Minibinder variants against endoribonuclease YbeY

The target was endoribonuclease YbeY from Eubacteriales.

Target sequence: MKLVKRKLVQIEEGLRLRKKEFTCYCRPMERIARRAAELEGLQNFEVQIILADNDFIHQLNRDYRQVDAPTDVISFPANDLEKPLAEALQEGLQPEMSEYGDAIFLGEIYISVDRAQEQAEEYGNTLEEELCFLTVHGMLHLMGYDHIEAADEQIMRAKQREILGRVQQKTVKN

Starting binder sequence: MSEAERAYRSLRRLAERLPVGEEGERLAAKARRAMEEGLEAMLEAIEEVKAFLKESRRELRRRFRRVSGEEQ

Backbone model:
């Protein structure tokens, strides 16, 4: 069997004039996304992570969330989950499958590089650290973690610390 | 939890993801009506909303990629 490794991170065409600024972050983001999935017991999966500018993300937020507010990440889950994906799978739920065969498809994550850069400066983090945080946040959302309730938020933050090895300072709106 | 309660919560979550626009509003209205009609109607609405959301995500990727890079 010929295994083709899919890239998880793509740079949206609207960033083409700035593409070189962000290419170096694709591999760290892919690694942390795979680590997030592995710690949740998921080895064979697909996710699409798209780096975009503020205008793109703002338009998505307006079109899909009916909220005209700034945001740094928007995720589109492929699976309808009321509990973490790992638990749902143990209970026999059938996940969305990748078009490429036997991989579980998690959905899409759109990240604003402009918001990430602003947040990195505000918190004293590198852009790489911020993009990895947003990636993990999006991955956890796609895998069924939620921050609507305060107790759920604590669970999600604990998972983020486990994956990243440190605490993030800001709650990502999704 | 009963199957009807699971379907109700599933349909609510899915309907919240519907995009702004005529088709999104039509499906949201269909979802609300199905919640009043019962389990069979809800399961049918769930499948229709899921299919629409899946195609909407695919179309979003095609549309934005075309606008940003493929015009001649």
């Amino acid at each position: 069997m010929k295994l083709v490794k899919r890239k998880l991170v793509q740079i949206e065409e609207g960033l083409r004039l700035r593409k070189k600024e962000f290419t170096c972050y694709c591999r760290p983001m892919e690694r942390i996304a795979r680590r997030a999935a592995e710690l949740e017991g998921l080895q064979n999966f697909e996710v699409q992570i798209i780096l975009a500018d503020n205008d793109f993300i703002h338009q998505l937020n307006r079109d899909y969330r009916q909220v005209d507010a700034p945001t740094d990440v928007i995720s589109f889950p492929a699976n309808d989950l009321e509990k973490p994906l790992a638990e749902a799978l143990q209970e026999g739920l059938q996940p969305e499958m990748s078009e490429y065969g036997d991989a579980i498809f998690l959905g899409e994550i759109y990240i604003s590089v402009d918001r990430a850069q602003e947040q990195a400066e505000e918190y004293g983090n590198t852009l790489e650290e911020e993009l990895c945080f947003l990636t993990v946040h999006g991955m956890l959302h796609l895998m069924g973690y939620d921050h609507i309730e305060a107790a759920d938020e604590q669970i999600m933050r604990a998972k983020q610390r486990e994956i990243l090895g440190r605490v993030q300072q800001k709650t990502v709106k999704n | 939890m009963s199957e009807a309660e699971r379907a109700y919560r599933s349909l609510r979550r899915l309907a919240e993801r519907l995009p702004v626009g005529e088709e999104g509003e039509r499906l949201a209205a269909k979802a609300r009506r199905a919640m009043e009609e019962g389990l069979e109607a809800m399961l049918e609405a769930i499948e229709e909303v899921k299919a629409f959301l899946k195609e909407s995500r695919r179309e979003l990727r095609r549309r934005f990629r075309r606008v940003s890079g493929e015009e001649q």

Every structure and binding effect described here was computed, and none was measured.

The p.Arg6Glu + p.Arg9Gln + p.Arg17Gln + p.Arg61Lys variant was compared with the starting design, and its predicted binding was worse. In the binder's first helix, Arg6 had grazed target Glu82, Arg9 had formed a salt bridge with it, and Arg17 had rested on target Pro77. Arg61, in the third helix, had contacted target Gln48 and paired with Glu108. The variant could not be placed reliably. Losing positive charge beside Glu82 may have hurt, but no swap was isolated.

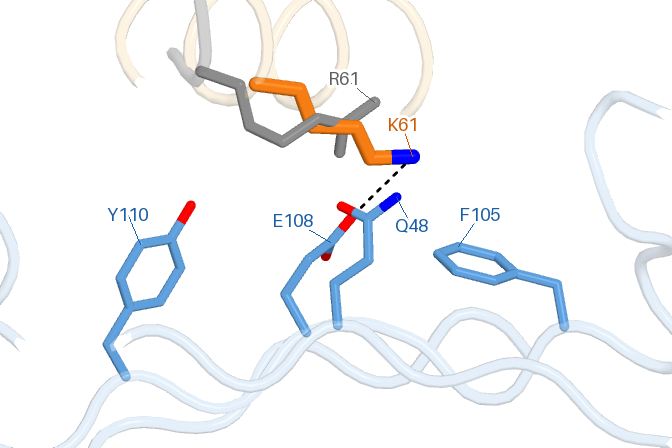
The p.Arg61Lys swap near target Gln48 and Glu108, with the old side chain gray, the new one orange and target residues blue. In every panel, a dashed line is a polar contact in that particular model; a bond that most other predictions lack is treated as absent in the text.

The p.Glu70Leu variant was expected to bind about as well as the working design, still the starting sequence. Position 70 lay in the binder's C-terminal loop, where neither glutamate nor leucine kept a lasting contact with the target. The swap was not kept.

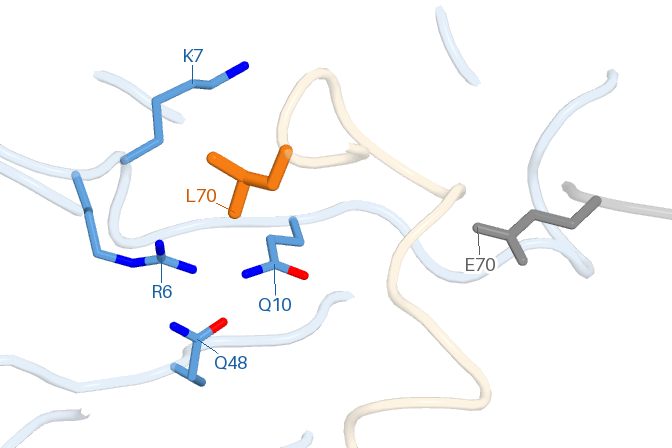
The p.Glu70Leu swap near target Arg6, Lys7 and Gln10, with the old binder laid onto the new pose.

The complex with p.Ser10Glu + p.Leu14Ala + p.Arg57Tyr + p.Arg58Lys was predicted to be far weaker than the working design's. Binder Ser10 had hydrogen-bonded to target Asp80, and Leu14 had leaned on the same residue. In the third helix, Arg57 had lain against target Phe76 and Ala78 while pairing with Glu108, and Arg58 had paired with Glu99. No dependable pose emerged. An acid beside Asp80 and a lost charge beside Glu108 were both plausible causes.

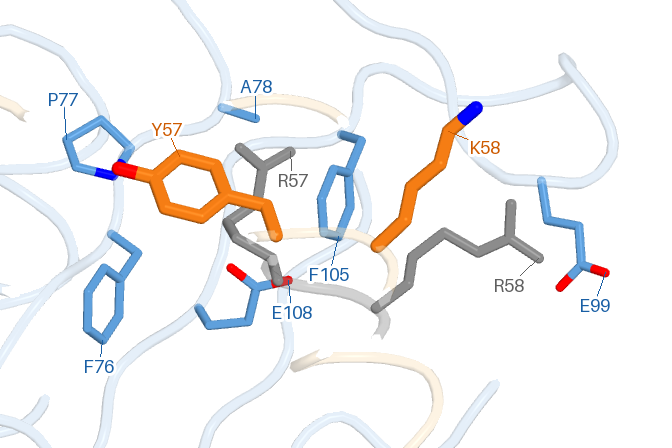
The p.Arg57Tyr and p.Arg58Lys swaps with target Phe76, Ala78, Glu99 and Glu108.

Checked in silico, p.Val20Tyr + p.Lys54Gln + p.Arg58Tyr + p.Ser68Arg looked like a downgrade. Val20, in the loop after the binder's first helix, had touched target Asp63 and shared a backbone-to-backbone hydrogen bond with it. Binder Lys54 and Arg58 had formed salt bridges with target Glu96 and Glu99, while Ser68 had no regular partner. The new pose was uncertain, and removing both bridging charges was only one possible explanation.

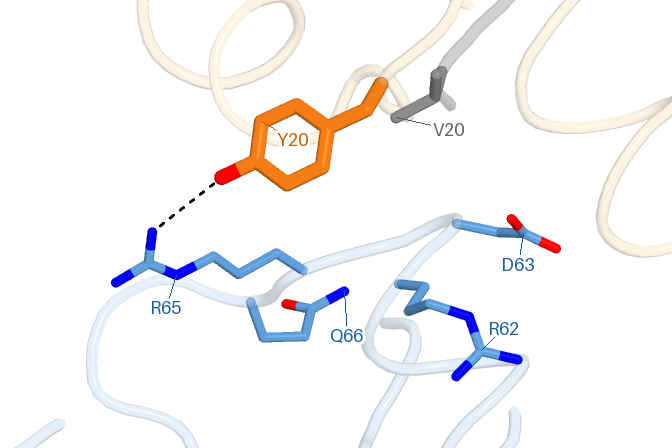
The p.Val20Tyr swap beside target Arg62, Asp63 and Gln66.

Applied to the working design, p.Pro19Lys was predicted to be binding-neutral. This binder loop position had rested on target Tyr64 as proline, and as lysine it touched both Tyr64 and Asp63. No salt bridge formed, which may explain why the added charge brought no clear benefit. Proline stayed.

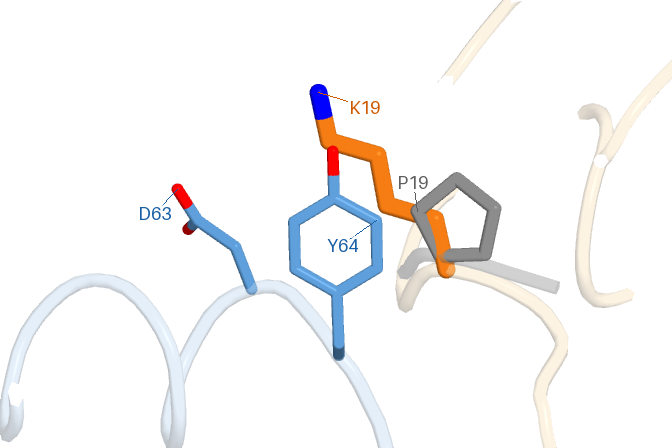
The p.Pro19Lys swap with target Asp63 and Tyr64.

The p.Leu14Arg variant was set against the working design, and its computed binding was far worse. Binder Leu14 had sat against target Asp80, so arginine might have seemed a natural partner, yet no reliable pose was found. The longer, charged side chain may have fitted poorly, though the contacts did not establish why.

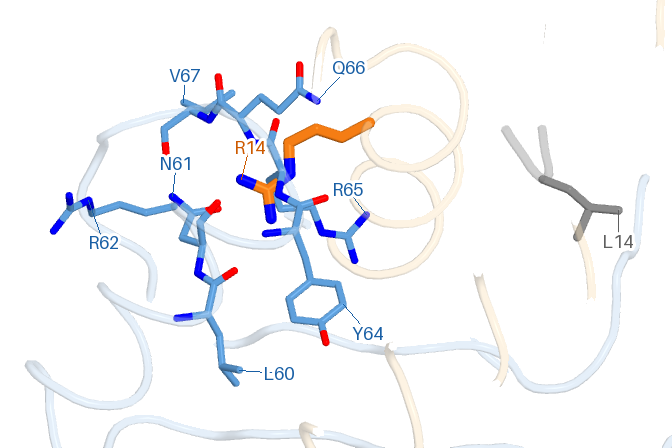
The p.Leu14Arg swap near target Leu60, Tyr64 and Arg65, with the variant laid onto the earlier design's pose.

The p.Ser10Gln + p.Leu60Pro + p.Arg61Leu + p.Arg62Glu variant was expected to bind far less well. Binder Leu60 had nestled against the target's Leu60, Tyr64 and Tyr110, a surface suited to a nonpolar side chain. The swaps also replaced binder Ser10 and Arg61, partners of target Asp80 and Glu108, and Arg62, which had no steady partner. The pose was unresolved. Proline could have disrupted the third helix, but its share of the loss was unknown.

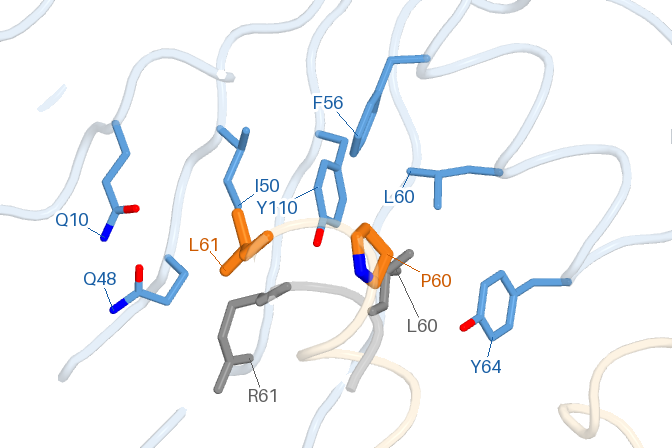
The p.Leu60Pro and p.Arg61Leu swaps among target Gln48, Leu60, Tyr64 and Tyr110.

The complex with p.Glu16Lys + p.Pro19Ala + p.Lys50Arg + p.Arg57Lys was modelled as much weaker than the working design's. Binder Glu16 and Lys50 had only brushed target Tyr64 and Asp80, respectively, and Pro19 had rested on Tyr64. Arg57 had the most extensive contacts, and lysine would keep its charge but lose its flat guanidinium group. With several swaps and no trustworthy pose, that remained only a suspect.

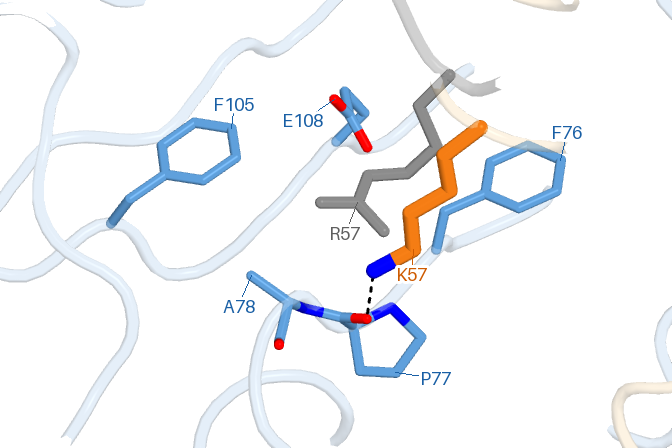
The p.Arg57Lys swap with target Phe76, Ala78 and Glu108.

In silico, p.Arg13Ser looked like a step down. Arg13, in the binder's first helix, had formed salt bridges with both Asp80 and Glu82 in a target loop. The serine variant had no well-defined pose, probably because a short, neutral side chain could not engage the two acids.

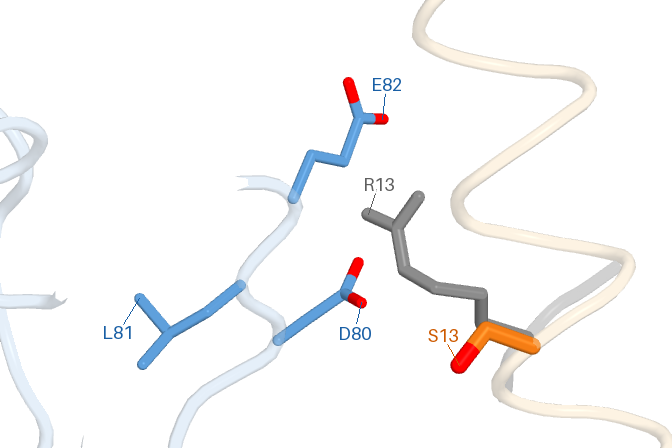
The p.Arg13Ser swap beside target Asp80, Leu81 and Glu82.

Introduced into the working design, p.Arg57Met strongly disfavored predicted binding and left the pose uncertain. Methionine could in principle mimic binder Arg57's packing against target Phe76 and Ala78, but not its salt bridge to Glu108. Together with the earlier tyrosine and lysine variants, this suggested that the site needed arginine's combination of shape and charge.

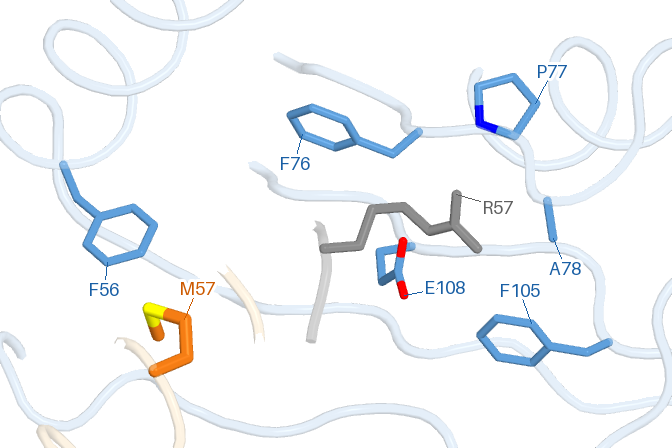
The p.Arg57Met swap near target Phe76, Ala78 and Glu108, with the variant laid onto the earlier design's pose.

The p.Arg58Lys variant was compared with the working design, and its predicted binding was equivalent. Lysine lost the salt bridge to target Glu99, while the pose shifted and binder Arg65 came to rest on target Glu13. The bridge was apparently dispensable, or the new contact made up for it. Arg58 was retained.

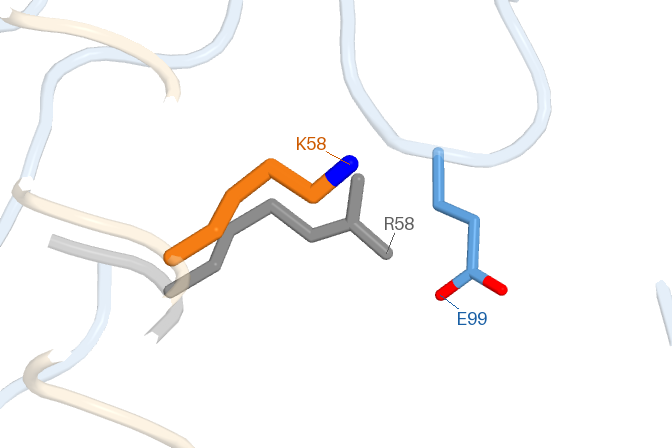
The p.Arg58Lys swap with target Glu99.

The p.Ser10Asn + p.Arg13Lys + p.Ser56Glu + p.Leu60Ile variant was expected to bind much more poorly. Binder Ser10 and Arg13 had held the target's Asp80 loop, Ser56 had hydrogen-bonded to target Tyr64, and binder Leu60 had packed against that same tyrosine. No credible pose remained. Although most of these swaps were conservative, they disturbed both contacting helices at once, and the cause could not be narrowed down.

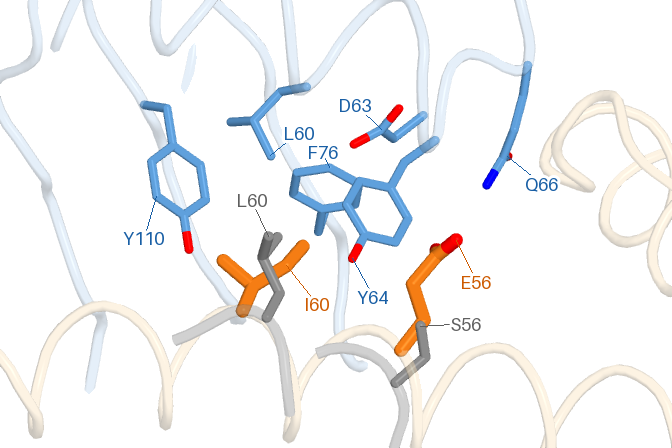
The p.Leu60Ile and p.Ser56Glu swaps with target Leu60, Tyr64 and Tyr110.

The complex with p.Ala15Thr + p.Val20Arg + p.Val67Glu + p.Ser68Asn was predicted to be far tighter, and this variant became the working design. Binder position 15 stayed out of contact, and Arg20 preserved valine's packing and backbone hydrogen bond with target Asp63. At the end of the third helix, two previously idle positions engaged a target loop: Glu67 made a backbone hydrogen bond with Arg16, and Asn68 settled against Gly14.

The pose also shifted. Binder Phe64 reached target Gly14, binder Arg65 formed a salt bridge with Glu12, and binder Arg13 hydrogen-bonded to the backbone of Leu81. The broader interface probably explained the gain, though no single swap could be credited.

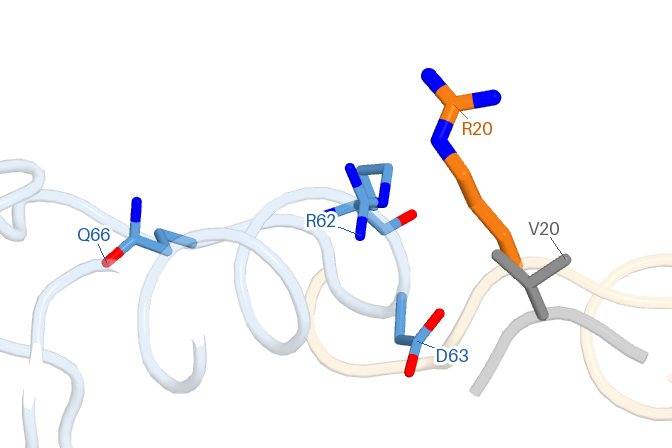
The p.Val20Arg swap beside target Arg62, Asp63 and Gln66.

Checked in silico on this new working design, p.Arg13Met looked like a severe downgrade. Binder Arg13 had bridged target Asp80 and Glu82, bonded to the Leu81 backbone and packed along that loop. Methionine offered length without charge or hydrogen-bond donors, and the variant could not be positioned with confidence. As with serine, the lost polar contacts were the likely cause.

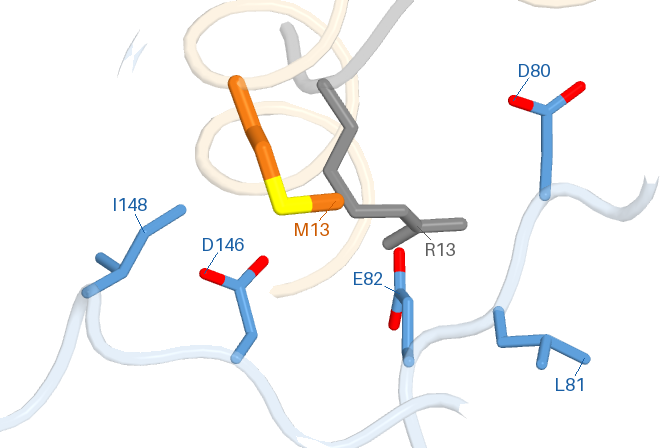
The p.Arg13Met swap with target Asp80, Leu81 and Glu82.

Applied to the working design, p.Glu70Leu favored predicted binding and was carried forward. In this background, binder Glu70 had formed a salt bridge with target Lys19, whereas leucine only skimmed target Glu12, Glu13 and Gly14. Target Glu96 exchanged its salt bridge with binder Lys54 for one with Arg57, and binder Arg13 lost its bond to the Leu81 backbone. Removing an acid near two target glutamates may have helped, but the contacts gave no clear explanation. The same swap had been neutral earlier, when position 70 made no steady contact.

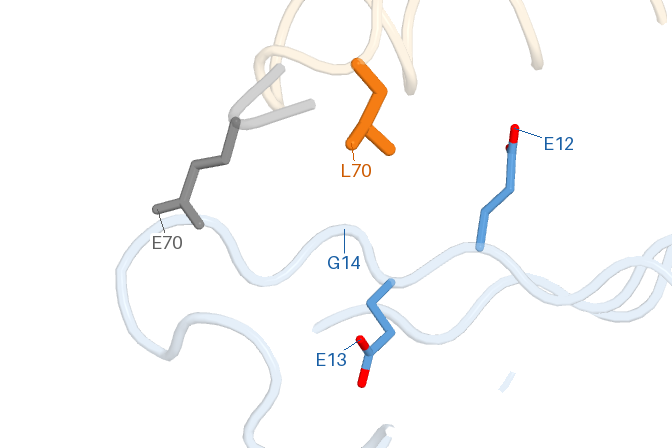
The p.Glu70Leu swap near target Glu12, Glu13 and Gly14, with the old binder laid onto the new pose.

The p.Arg9Asn + p.Arg58Met + p.Arg61Asn + p.Leu70Gln variant was weighed against the updated working design, and its computed binding was far worse. Binder positions 9 and 58 lost their salt bridges to target Glu82 and Glu99. Asn61 only grazed target Gln48, where arginine had hydrogen-bonded, and Gln70 lightly touched Gln10. Binder Phe64 gained packing on target Gln10 and Ile11, but Ser56 lost its bond to target Tyr64. Stripping arginines from an interface with so many target acids probably contributed.

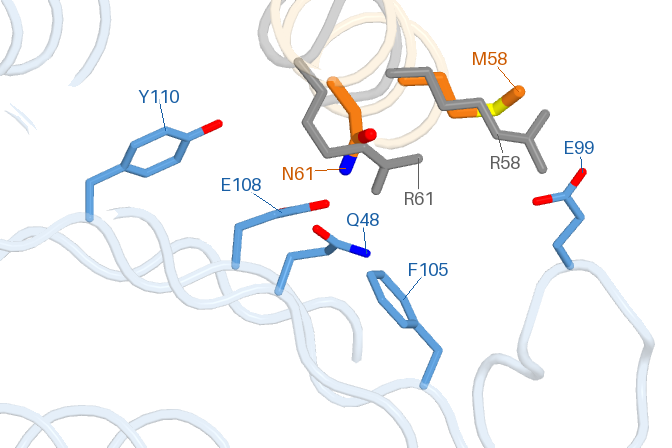
The p.Arg61Asn and p.Arg58Met swaps with target Gln48, Glu99 and Glu108.

The p.Arg13Tyr variant was expected to bind far more weakly. The binder's tyrosine lay against target Asp80 but replaced neither arginine's salt bridges nor its packing on Leu81 and Glu82. Target Glu96 also switched back from binder Arg57 to Lys54. Aromatic bulk seemed no substitute for positive charge at this loop.

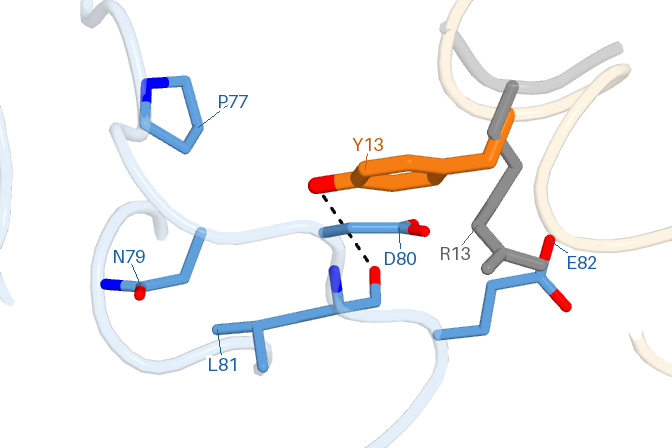
The p.Arg13Tyr swap with target Asp80, Leu81 and Glu82.

The complex with p.Arg65Asn was predicted to be far looser than the working design's. Binder Arg65 had lain against Glu12 on a target strand and formed a salt bridge with it, while asparagine made only glancing contact with target Arg6 and Gln10. The pose moved, and although binder Arg61 gained contacts with target Glu99 and Phe105, binder Phe64 left Gly14 and Ser56 lost its bond to Tyr64. Arg65 therefore appeared to anchor this end of the helix.

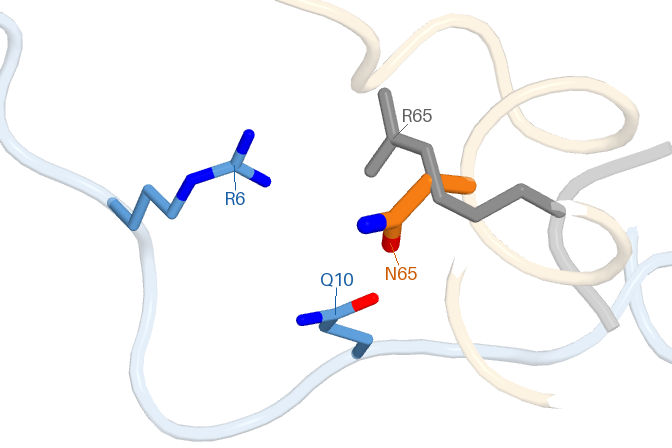
The p.Arg65Asn swap near target Arg6 and Gln10, with the old binder laid onto the new pose.

The best design overall carried p.Ala15Thr + p.Val20Arg + p.Val67Glu + p.Ser68Asn + p.Glu70Leu. It was predicted to bind far better than the start, with a confidently modelled interface.

Final binder sequence: MSEAERAYRSLRRLTERLPRGEEGERLAAKARRAMEEGLEAMLEAIEEVKAFLKESRRELRRRFRRENGLEQ

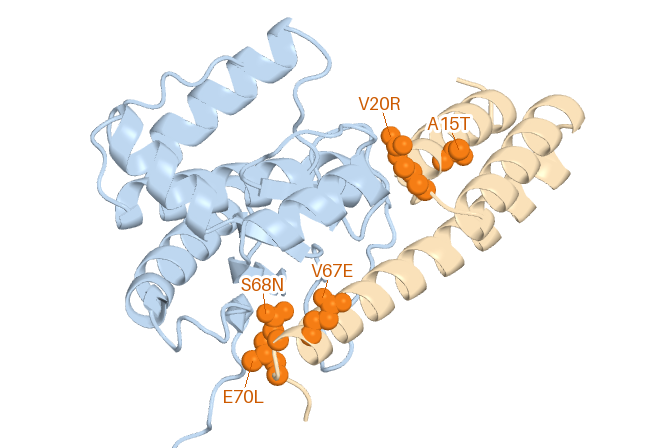
The final complex, with the target pale blue, the binder pale orange and side chains that differ from the start shown as orange spheres.

The predictions favored a binder that met this target's acids with arginines. Single swaps supported binder Arg13 at target Asp80 and Glu82, Arg57 at Glu96 and Glu108 beside Phe76, and Arg65 at Glu12. They also favored leucine over arginine at binder position 14 and, once the C-terminal end was engaged, leucine over glutamate at 70. Positions 19 and 58 each tolerated lysine.

Other preferences rested on modelled contacts and combined swaps. Nonpolar binder Leu60 covered target Leu60, Phe76 and Tyr110, while Phe64 covered Gly14, Ile50, Ala52 and Phe56. Small polar Ser10 and Ser56 bonded to target Asp80 and Tyr64, and binder Arg9, Arg61, Arg20 and Asn68 met Glu82, Gln48, Asp63 and Gly14, respectively. Above all, the predictions argued against neutral replacements at binder positions 13, 57 and 65, and against changing several established contacts at once.